# Editing a nanobody against a Myb-like domain-containing protein

The target is a Myb-like domain-containing protein from Talaromyces sect. Islandici.

Target sequence: MAHGSKWTREQHRYIIIMKLGTNYLWREIADRFREKFPKTTVNGKDCESKFNKELKFGAERFWVEDFKRDGTIPEGDDAGRIIGLLVLWLGELPLENREL

Starting nanobody, numbered sequentially like the target: QVQLVESGGGVVQPGRSLRLSCAASGSTFTIYNVGWYRQAPGKQRELVASIIVKRGTKNYADSVKGRFTISRDNSKNTMYLQMNSLKPEDTAVYYCYAYAKVYPPGGPDIKDLYWGQGTQVTVSS

Co-folded model of the target and the binder:
């Protein structure tokens, strides 16, 4: 997938989860993004821009922050889905890189 | 530290049921969220079911809705996954997890994710 075309919901969630749930720098997030989503050319600047211009204002950003604080998950399928992905994806990472 | 131990896996025929257990133990802890995920060979891990402890709210993957039920016994720090109407595509290693805060003596409280060792479920015709 070329960066400049469309981002999937899963890719958005990956950026949100990696930014809020890890201590990785944007460059490191992009490296892992390309591993997770082959055929993409996303770099650190792309991830940072997408997050700062769009994703940080959405409900899912706040749901992740609420979960980090005390495990709270709002009702609704979308909240359950992003937190489920958070648990799965952070579980794939070294303990020292998780920020919960 | 929180230690999670799964049990109840096995080999069953399609259409049958299994009940998985996950027992939590360790030093003093507060559990925020518990659940199950699974991983079949060559596939990505999939979140199966979870419970938000504070509210008791349960969430399920679409692939298991109506067939699987997650529950928790507060008195025993144990959660369960009742798996009915099992299909070959449910074959996987099932892991429990917990998101919990622990209270180490002389240190700050720690929030982290804890995982079990996994239990194999095989559904074969």
């Amino acid at each position: 997938m070329a960066h400049g075309s469309k981002w999937t919901r899963e890719q958005h969630r990956y950026i949100i989860i990696m930014k809020l749930g890890t201590n990785y720098l944007w460059r490191e997030i992009a490296d892992r993004f390309r591993e997770k989503f082959p055929k993409t050319t996303v770099n650190g600047k792309d991830c940072e821009s997408k997050f700062n211009k769009e994703l940080k204002f959405g409900a899912e950003r706040f749901w992740v922050e609420d979960f980090k604080r005390d495990g709270t998950i709002p009702e609704g399928d979308d909240a359950g889905r992003i937190i489920g992905l958070l648990v799965l994806w952070l579980g794939e990472l070294p303990l020292e890189n998780r920020e919960l | 530290q929180v230690q999670l131990v799964e049990s109840g896996g096995g080999v069953v025929q399609p259409g049958r049921s299994l009940r998985l257990s996950c027992a939590a133990s360790g030093s003093t802890f507060t559990i925020y969220n518990v659940g199950w995920y699974r991983q079949a060979p060559g596939k990505q891990r999939e979140l199966v079911a979870s419970i938000i402890v504070k509210r008791g709210t349960k969430n399920y993957a679409d692939s298991v809705k109506g067939r699987f039920t997650i529950s928790r016994d507060n008195s025993k720090n144990t959660m369960y996954l009742q798996m009915n109407s099992l299909k070959p595509e449910d074959t996987a290693v099932y892991y429990c997890y917990a998101y919990a805060k622990v209270y180490p003596p002389g240190g700050p409280d720690i929030k982290d994710l804890y995982w079990g060792q996994g239990t194999q479920v095989t559904v074969s015709s």

Every structure and change in binding described here is a computed prediction, not a measurement.

## The binder's loops near target F67 and V87

The first candidate carried Y99K, in the binder's CDR3, and was predicted to diminish binding sharply. Y99 had rested against the target's F67, G71 and L100 and hydrogen-bonded to the backbone of its K68. With lysine, the complex could not be modelled reliably. A flexible, charged chain is probably a poor substitute for a broad ring among these mostly nonpolar neighbours. The starting design remained the incumbent, the best design so far and the basis for the next edit.

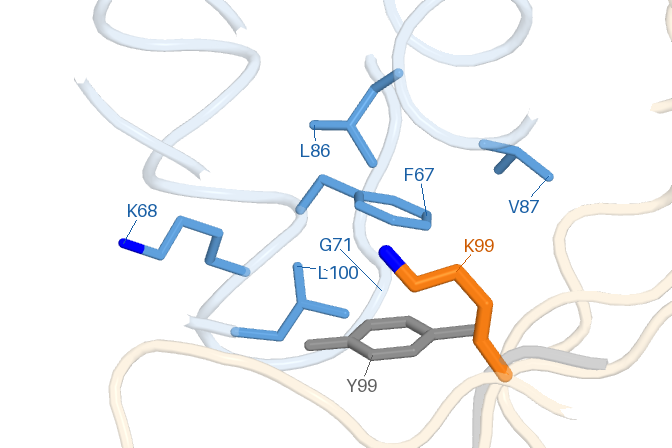
Y99K laid onto the earlier design's pose near target F67, K68, G71 and L100, with the old side chain gray, the new one orange and target residues blue. Each close-up shows one of several predicted models, with close polar atoms joined by dashes; the text goes by what most predictions agree on, which may be fewer bonds.

The next candidate combined N33P in CDR1 with R55D in CDR2, and the modelled interaction got weaker. N33 had lain against the target's F67, while R55 only grazed its T72, I73 and E75. No dependable placement emerged for the variant. Proline restricts the backbone, and aspartate reverses a charge near an acidic target residue, so either could have been responsible. Neither was kept.

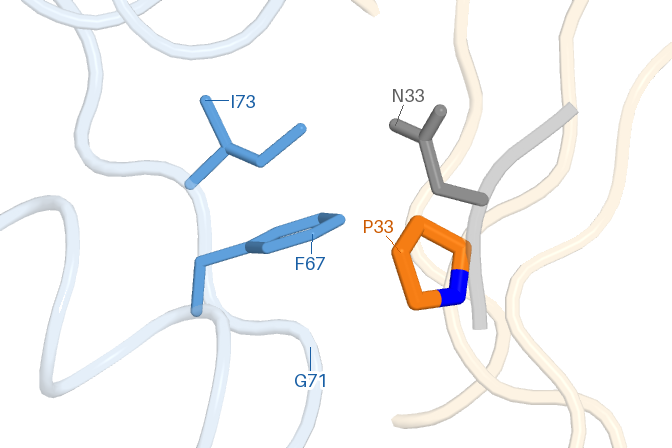
N33P with target F67, G71 and I73.

Y97F and A100V, both in CDR3, were together predicted to improve binding. Binder residue 97 touched the target's V87 before and after losing its hydroxyl, and residue 100 had no lasting contact with the target in either form. Phenylalanine may suit a nonpolar neighbour better, or valine may support the loop, but the contacts did not reveal the cause. This candidate became the incumbent.

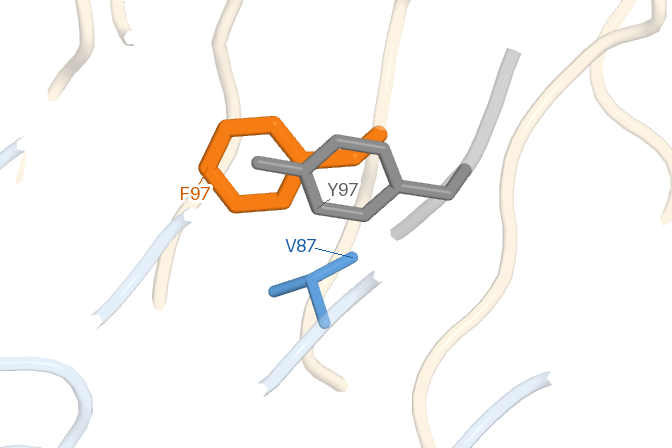
Y97F with target V87.

## CDR2 and its neighbours along target K68 to R81

N59F, in CDR2, was predicted to boost binding greatly. The asparagine had only brushed the target's I73, whereas phenylalanine settled against both I73 and G80. Glycine has no side chain, so it leaves room on a helix for a ring to lie close. Covering that surface probably explained the gain, which belonged to this edit alone. F59 was carried forward.

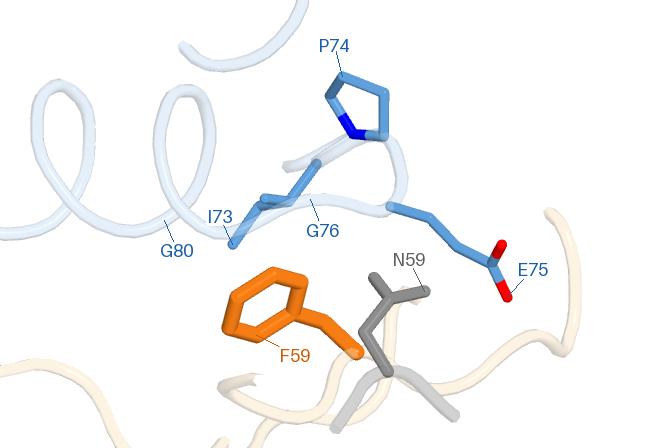
N59F with target I73, P74, E75, G76 and G80.

With F59R in CDR2 and Y99W in CDR3, the modelled interaction became much weaker. The edits removed the binder's ring from the target's I73 and G80 and enlarged the one beside its F67, K68, G71 and L100. The resulting complex was too uncertain to interpret, and the loss could not be divided between the two. The incumbent stood.

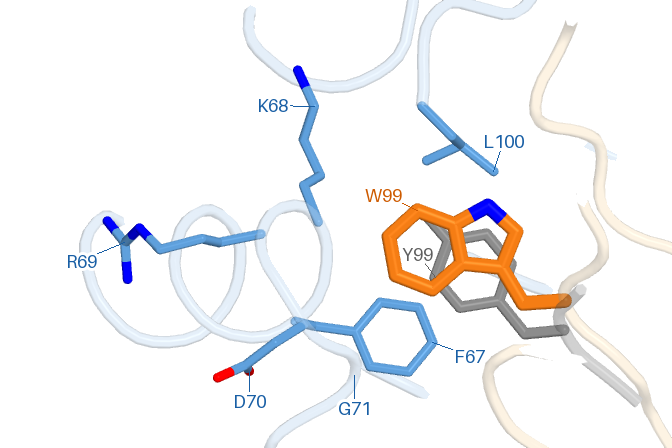
Y99W with target F67, K68, G71 and L100.

Y32L in CDR1, paired with I52D in CDR2, was predicted to boost binding. Leucine touched the target's D70, as tyrosine had. Aspartate retained isoleucine's contact with the target's T72 and added a hydrogen bond to the backbone of I73, while the binder's K111 gained one to the backbone of target R69. Loops often leave backbone groups free for a short polar side chain, which made D52 a plausible contributor, although this pair could not establish that. Both edits entered the incumbent.

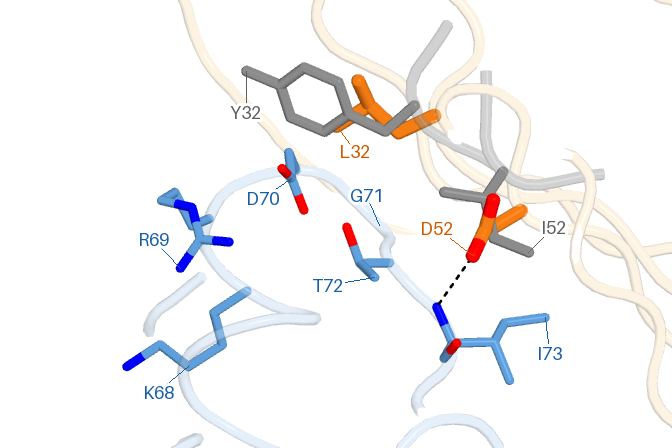
I52D and Y32L with target D70, G71, T72 and I73.

A candidate bearing T57A in CDR2 and K111R in CDR3 was predicted to impair binding. Alanine gave up threonine's faint contact with the target's I73. Arginine preserved lysine's hydrogen bonds to the backbone of target K68 and R69 and also reached L100, but elsewhere the binder's F59 lost touch with target D77. The contacts did not clearly explain the decline, though they showed that an added contact need not bring a net gain. Both edits were dropped.

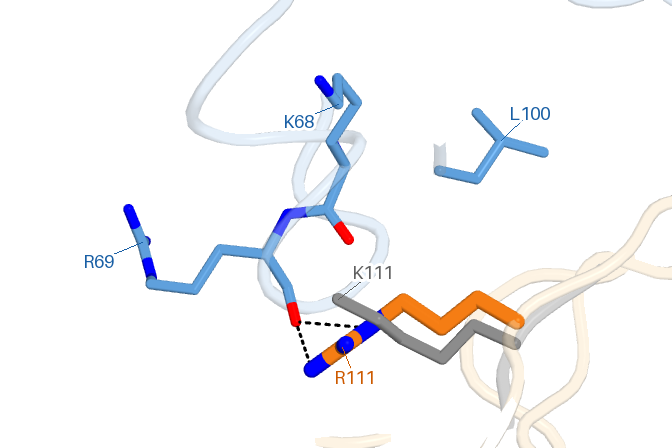
K111R with target K68, R69 and L100.

L32I in CDR1 and F59L in CDR2 left predicted binding essentially unchanged. Isoleucine touched the target's G71 as well as D70. In the incumbent, F59 now lay against target D77, G80 and R81; leucine met I73 and G80 instead. The binder's D62 was no longer close to the like-charged target D77, but its K111 lost the bond to target R69. Leucine may therefore cover the G80 surface adequately, though offsetting effects were possible. The incumbent kept L32 and F59.

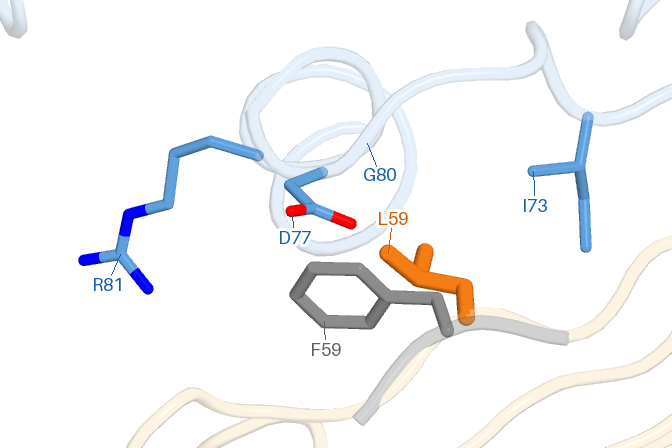
F59L with target I73, D77, G80 and R81.

## CDR3 between target F67 and L100

Two CDR3 edits, Y99W and L113G, were predicted to impair binding severely. Tryptophan still touched the target's F67 and L100, but it lost K68 and G71 and hydrogen-bonded to the backbone of F67 instead. Glycine abandoned L113's hydrophobic contacts with target V87 and L100. Also lost were the bond from binder Y37 to the backbone of target G84 and the salt bridge from binder D112 to target R98. A bulkier ring and a missing side chain may each have disturbed the fit, and the candidate was discarded.

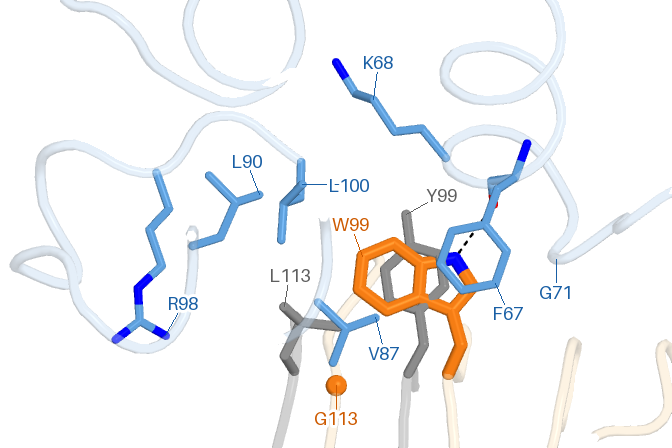
Y99W and L113G with target F67, K68, G71, V87 and L100.

Y99R, made alone in CDR3, left the modelled interaction far weaker. Arginine kept the hydrogen bond to the backbone of target K68 and the contact with F67, but no longer covered G71 or L100. The binder's L32 also parted from target D70. That hydrogen bond was evidently not enough, which suggested that the shape and nonpolar surface of tyrosine mattered. The incumbent retained Y99.

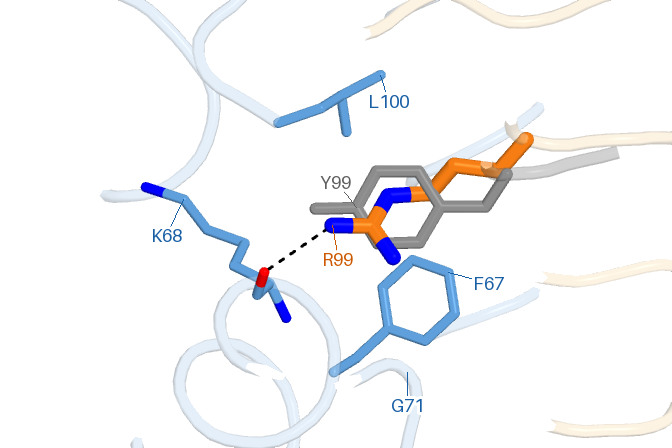
Y99R with target F67, K68, G71 and L100.

Combining Y99R with D112M, also in CDR3, was predicted to diminish binding greatly. Arginine bonded to the backbone of target F67 and K68, yet again missed G71 and L100. D112 had touched the target's L95 and formed a salt bridge with its R98; uncharged methionine merely skimmed L95. The binder's L32 and K54 lost their hold on target D70, and its F59 left D77. Since Y99R alone had been so costly, the value of the R98 bridge remained unclear. Neither edit was adopted.

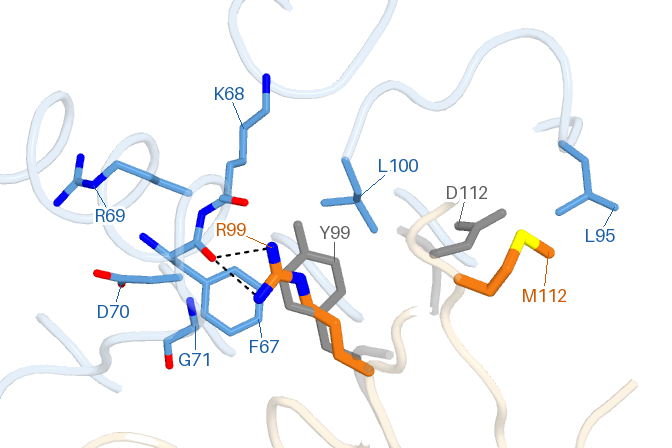
Y99R and D112M with target F67, K68, G71, L95 and L100.

## CDR2 and CDR3 around the target's D70 to P74 loop

R55D and F59I, both in CDR2, made the modelled interaction much weaker. Aspartate lost arginine's contact with the target's T72, and isoleucine met I73, P74 and E75 in place of D77, G80 and R81. The whole binder shifted: its L47 moved from target G84 to G80, its L113 reached F67, and its D52 let go of T72 and I73. An extra negative charge near an acidic loop, or isoleucine's branching close to the backbone, could have prompted the move. The incumbent was unchanged.

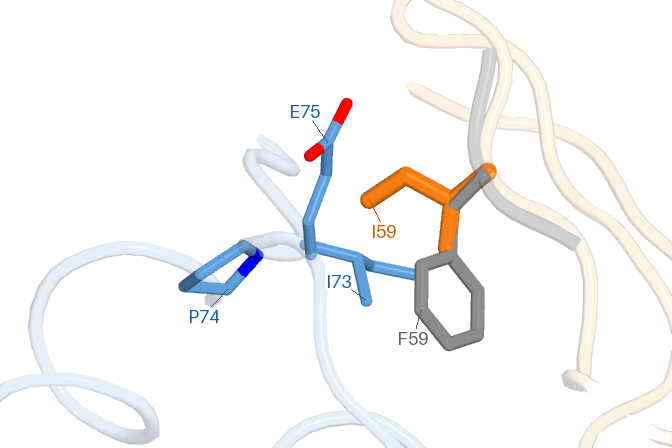
F59I with target I73, P74 and E75, the old binder laid onto the new pose.

For D52V in CDR2 with Y99D in CDR3, the prediction was that binding would be heavily impaired. No trustworthy arrangement of the complex was found. Valine's side chain cannot make D52's hydrogen bond to target I73, and aspartate puts a small, charged group where Y99 had spanned target F67 and L100. Either loss could have mattered, and both edits were set aside.

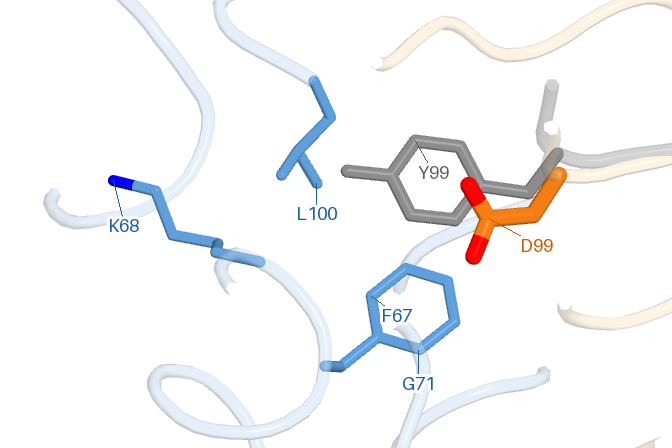
Y99D with target F67, K68, G71 and L100.

R55Y, in CDR2, was predicted to leave binding about the same. Tyrosine leaned on the target's T72 just as arginine had. This position apparently did not need a positive charge and could accept another large side chain. With no clear gain, R55 stayed in the incumbent.

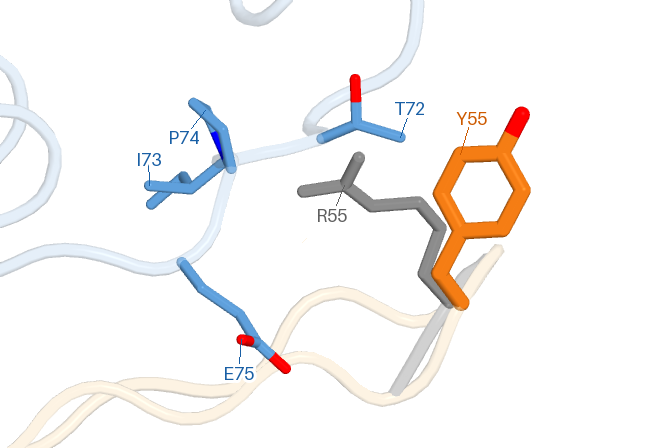
R55Y with target T72, I73, P74 and E75.

The pairing of R55V in CDR2 and Y99S in CDR3 was predicted to diminish binding steeply. The variant's position on the target could not be settled. Valine shortened the side chain that had reached target T72, and serine offered a hydroxyl without the ring that had covered F67, G71 and L100. Earlier results made Y99S the likelier cause, though it was not isolated. The incumbent held.

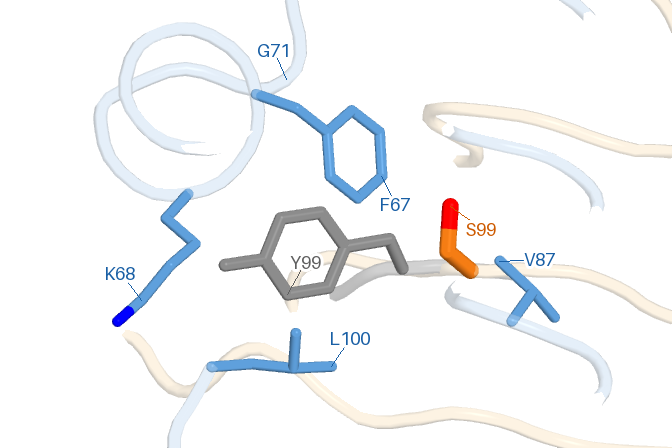
Y99S with target F67, K68, G71 and L100.

When D52N in CDR2 accompanied Y99Q in CDR3, the modelled interaction got far weaker. Asparagine bonded to the backbone of target D70 and G71 instead of I73. Glutamine touched and hydrogen-bonded to target F67 but lost tyrosine's other partners. Nearby contacts rearranged too, with the binder's R55 replacing its K54 in a salt bridge to target D70. The new polar contacts seemingly could not make up for the lost fit, and the candidate was not kept.

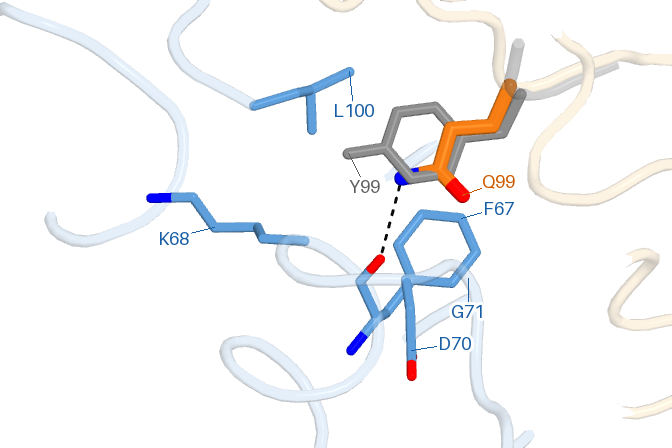
Y99Q with target F67, K68, D70, G71 and L100.

Y99H and K111R, both in CDR3, were predicted to impair binding markedly. Histidine touched the target's F67 and K68, but lacked tyrosine's backbone hydrogen bond and its reach to G71 and L100. R111 again maintained the bonds to target K68 and R69 and touched L100. The smaller, more polar ring probably filled the site poorly, although K111R had also appeared in an earlier weaker candidate. Both were left out.

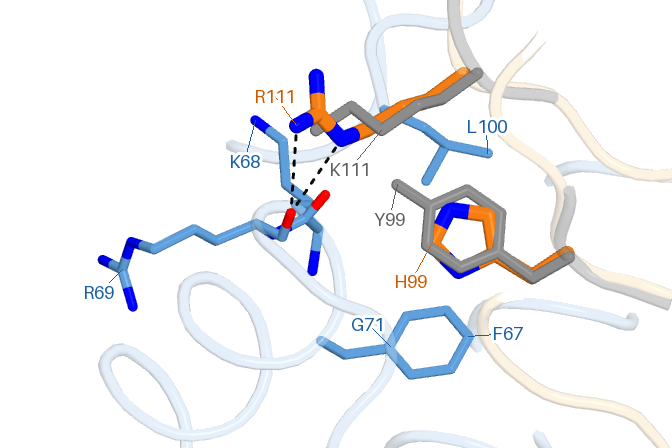
Y99H and K111R with target F67, K68, R69, G71 and L100.

D52L, alone in CDR2, was predicted to diminish binding. Leucine lay against the target's G71 and T72 but could not hydrogen-bond to the backbone of I73. The binder's F59 traded target D77 for I73, and two salt bridges disappeared, from binder K54 to target D70 and from binder D62 to target R81. Together with the gain when aspartate replaced isoleucine, this suggested that its backbone bond helped seat CDR2. D52 was retained.

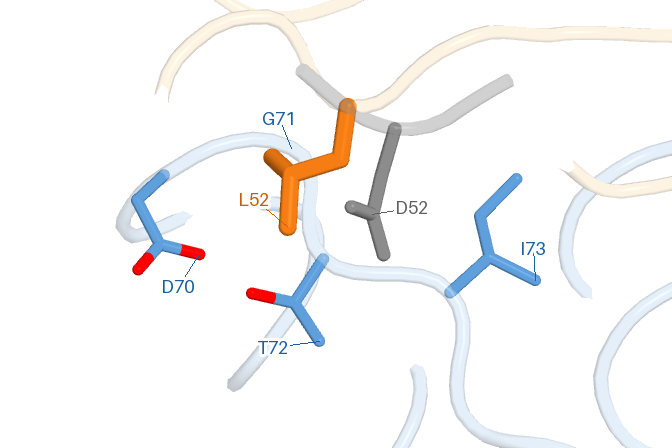
D52L with target D70, G71, T72 and I73.

S50G in CDR2, together with Y99D in CDR3, left the modelled interaction much weaker. S50 had made only glancing contact with the target's I73, whereas Y99 had engaged F67, K68, G71 and L100. The variant gave no reliable structure. Losing the tyrosine was the more probable cause, though glycine may also have loosened the binder's backbone. The incumbent stayed in place.

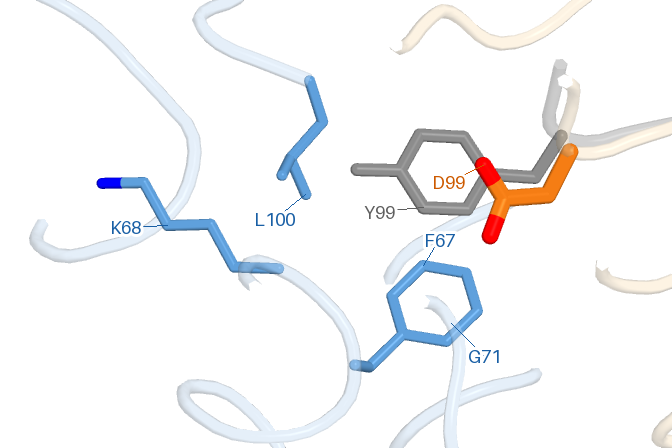
Y99D with target F67, K68, G71 and L100.

## What this target wants from a binder

The best design overall carried Y32L, I52D, N59F, Y97F and A100V. It was predicted to bind far better than the starting nanobody, and its interface was modelled with confidence.

Final sequence: QVQLVESGGGVVQPGRSLRLSCAASGSTFTILNVGWYRQAPGKQRELVASIDVKRGTKFYADSVKGRFTISRDNSKNTMYLQMNSLKPEDTAVYYCFAYVKVYPPGGPDIKDLYWGQGTQVTVSS

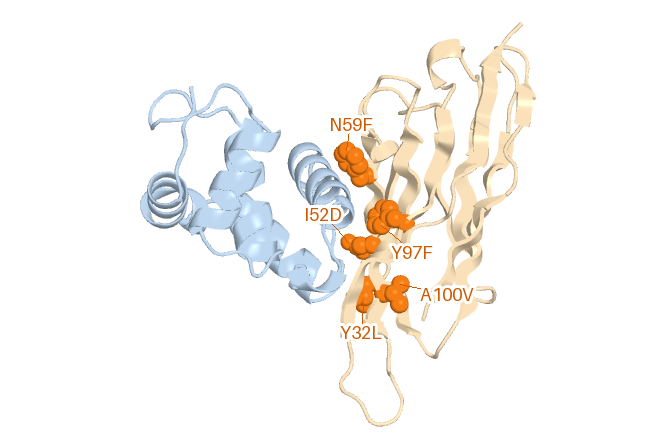
The whole final complex, with the target pale blue, the binder pale orange and the side chains that differ from the start shown as orange spheres.

The predictions favored tyrosine at binder position 99, fitted among target F67, G71 and L100 and bonded to the backbone of K68. Every candidate that replaced it fared far worse, although only lysine and arginine were tested alone. At position 59, they favored a hydrophobic side chain over target G80: phenylalanine gave the clearest gain, and leucine appeared tolerable. At position 52, they favored aspartate, bonded to the backbone of target I73, over a nonpolar leucine.

Around these positions, the binder's Y37, L47, F97, L113 and W115 covered the target helix at G84, V87 and L88. Its K111 held the backbone of target K68 and R69, and salt bridges joined binder K54, D62, K65 and D112 to target D70, R81, D77 and R98, respectively. These contacts were not tested singly, so preserving them is a cautious reading of the models. Binder position 55 accepted tyrosine, and position 32 appeared to accept isoleucine.

The predictions argued against replacing the binder's Y99 or making its position 52 nonpolar and, less certainly, against aspartate at 55 or glycine at 113. Overall, they favored well-fitted hydrophobic surface against the target's helices, with polar groups placed to meet its exposed backbone.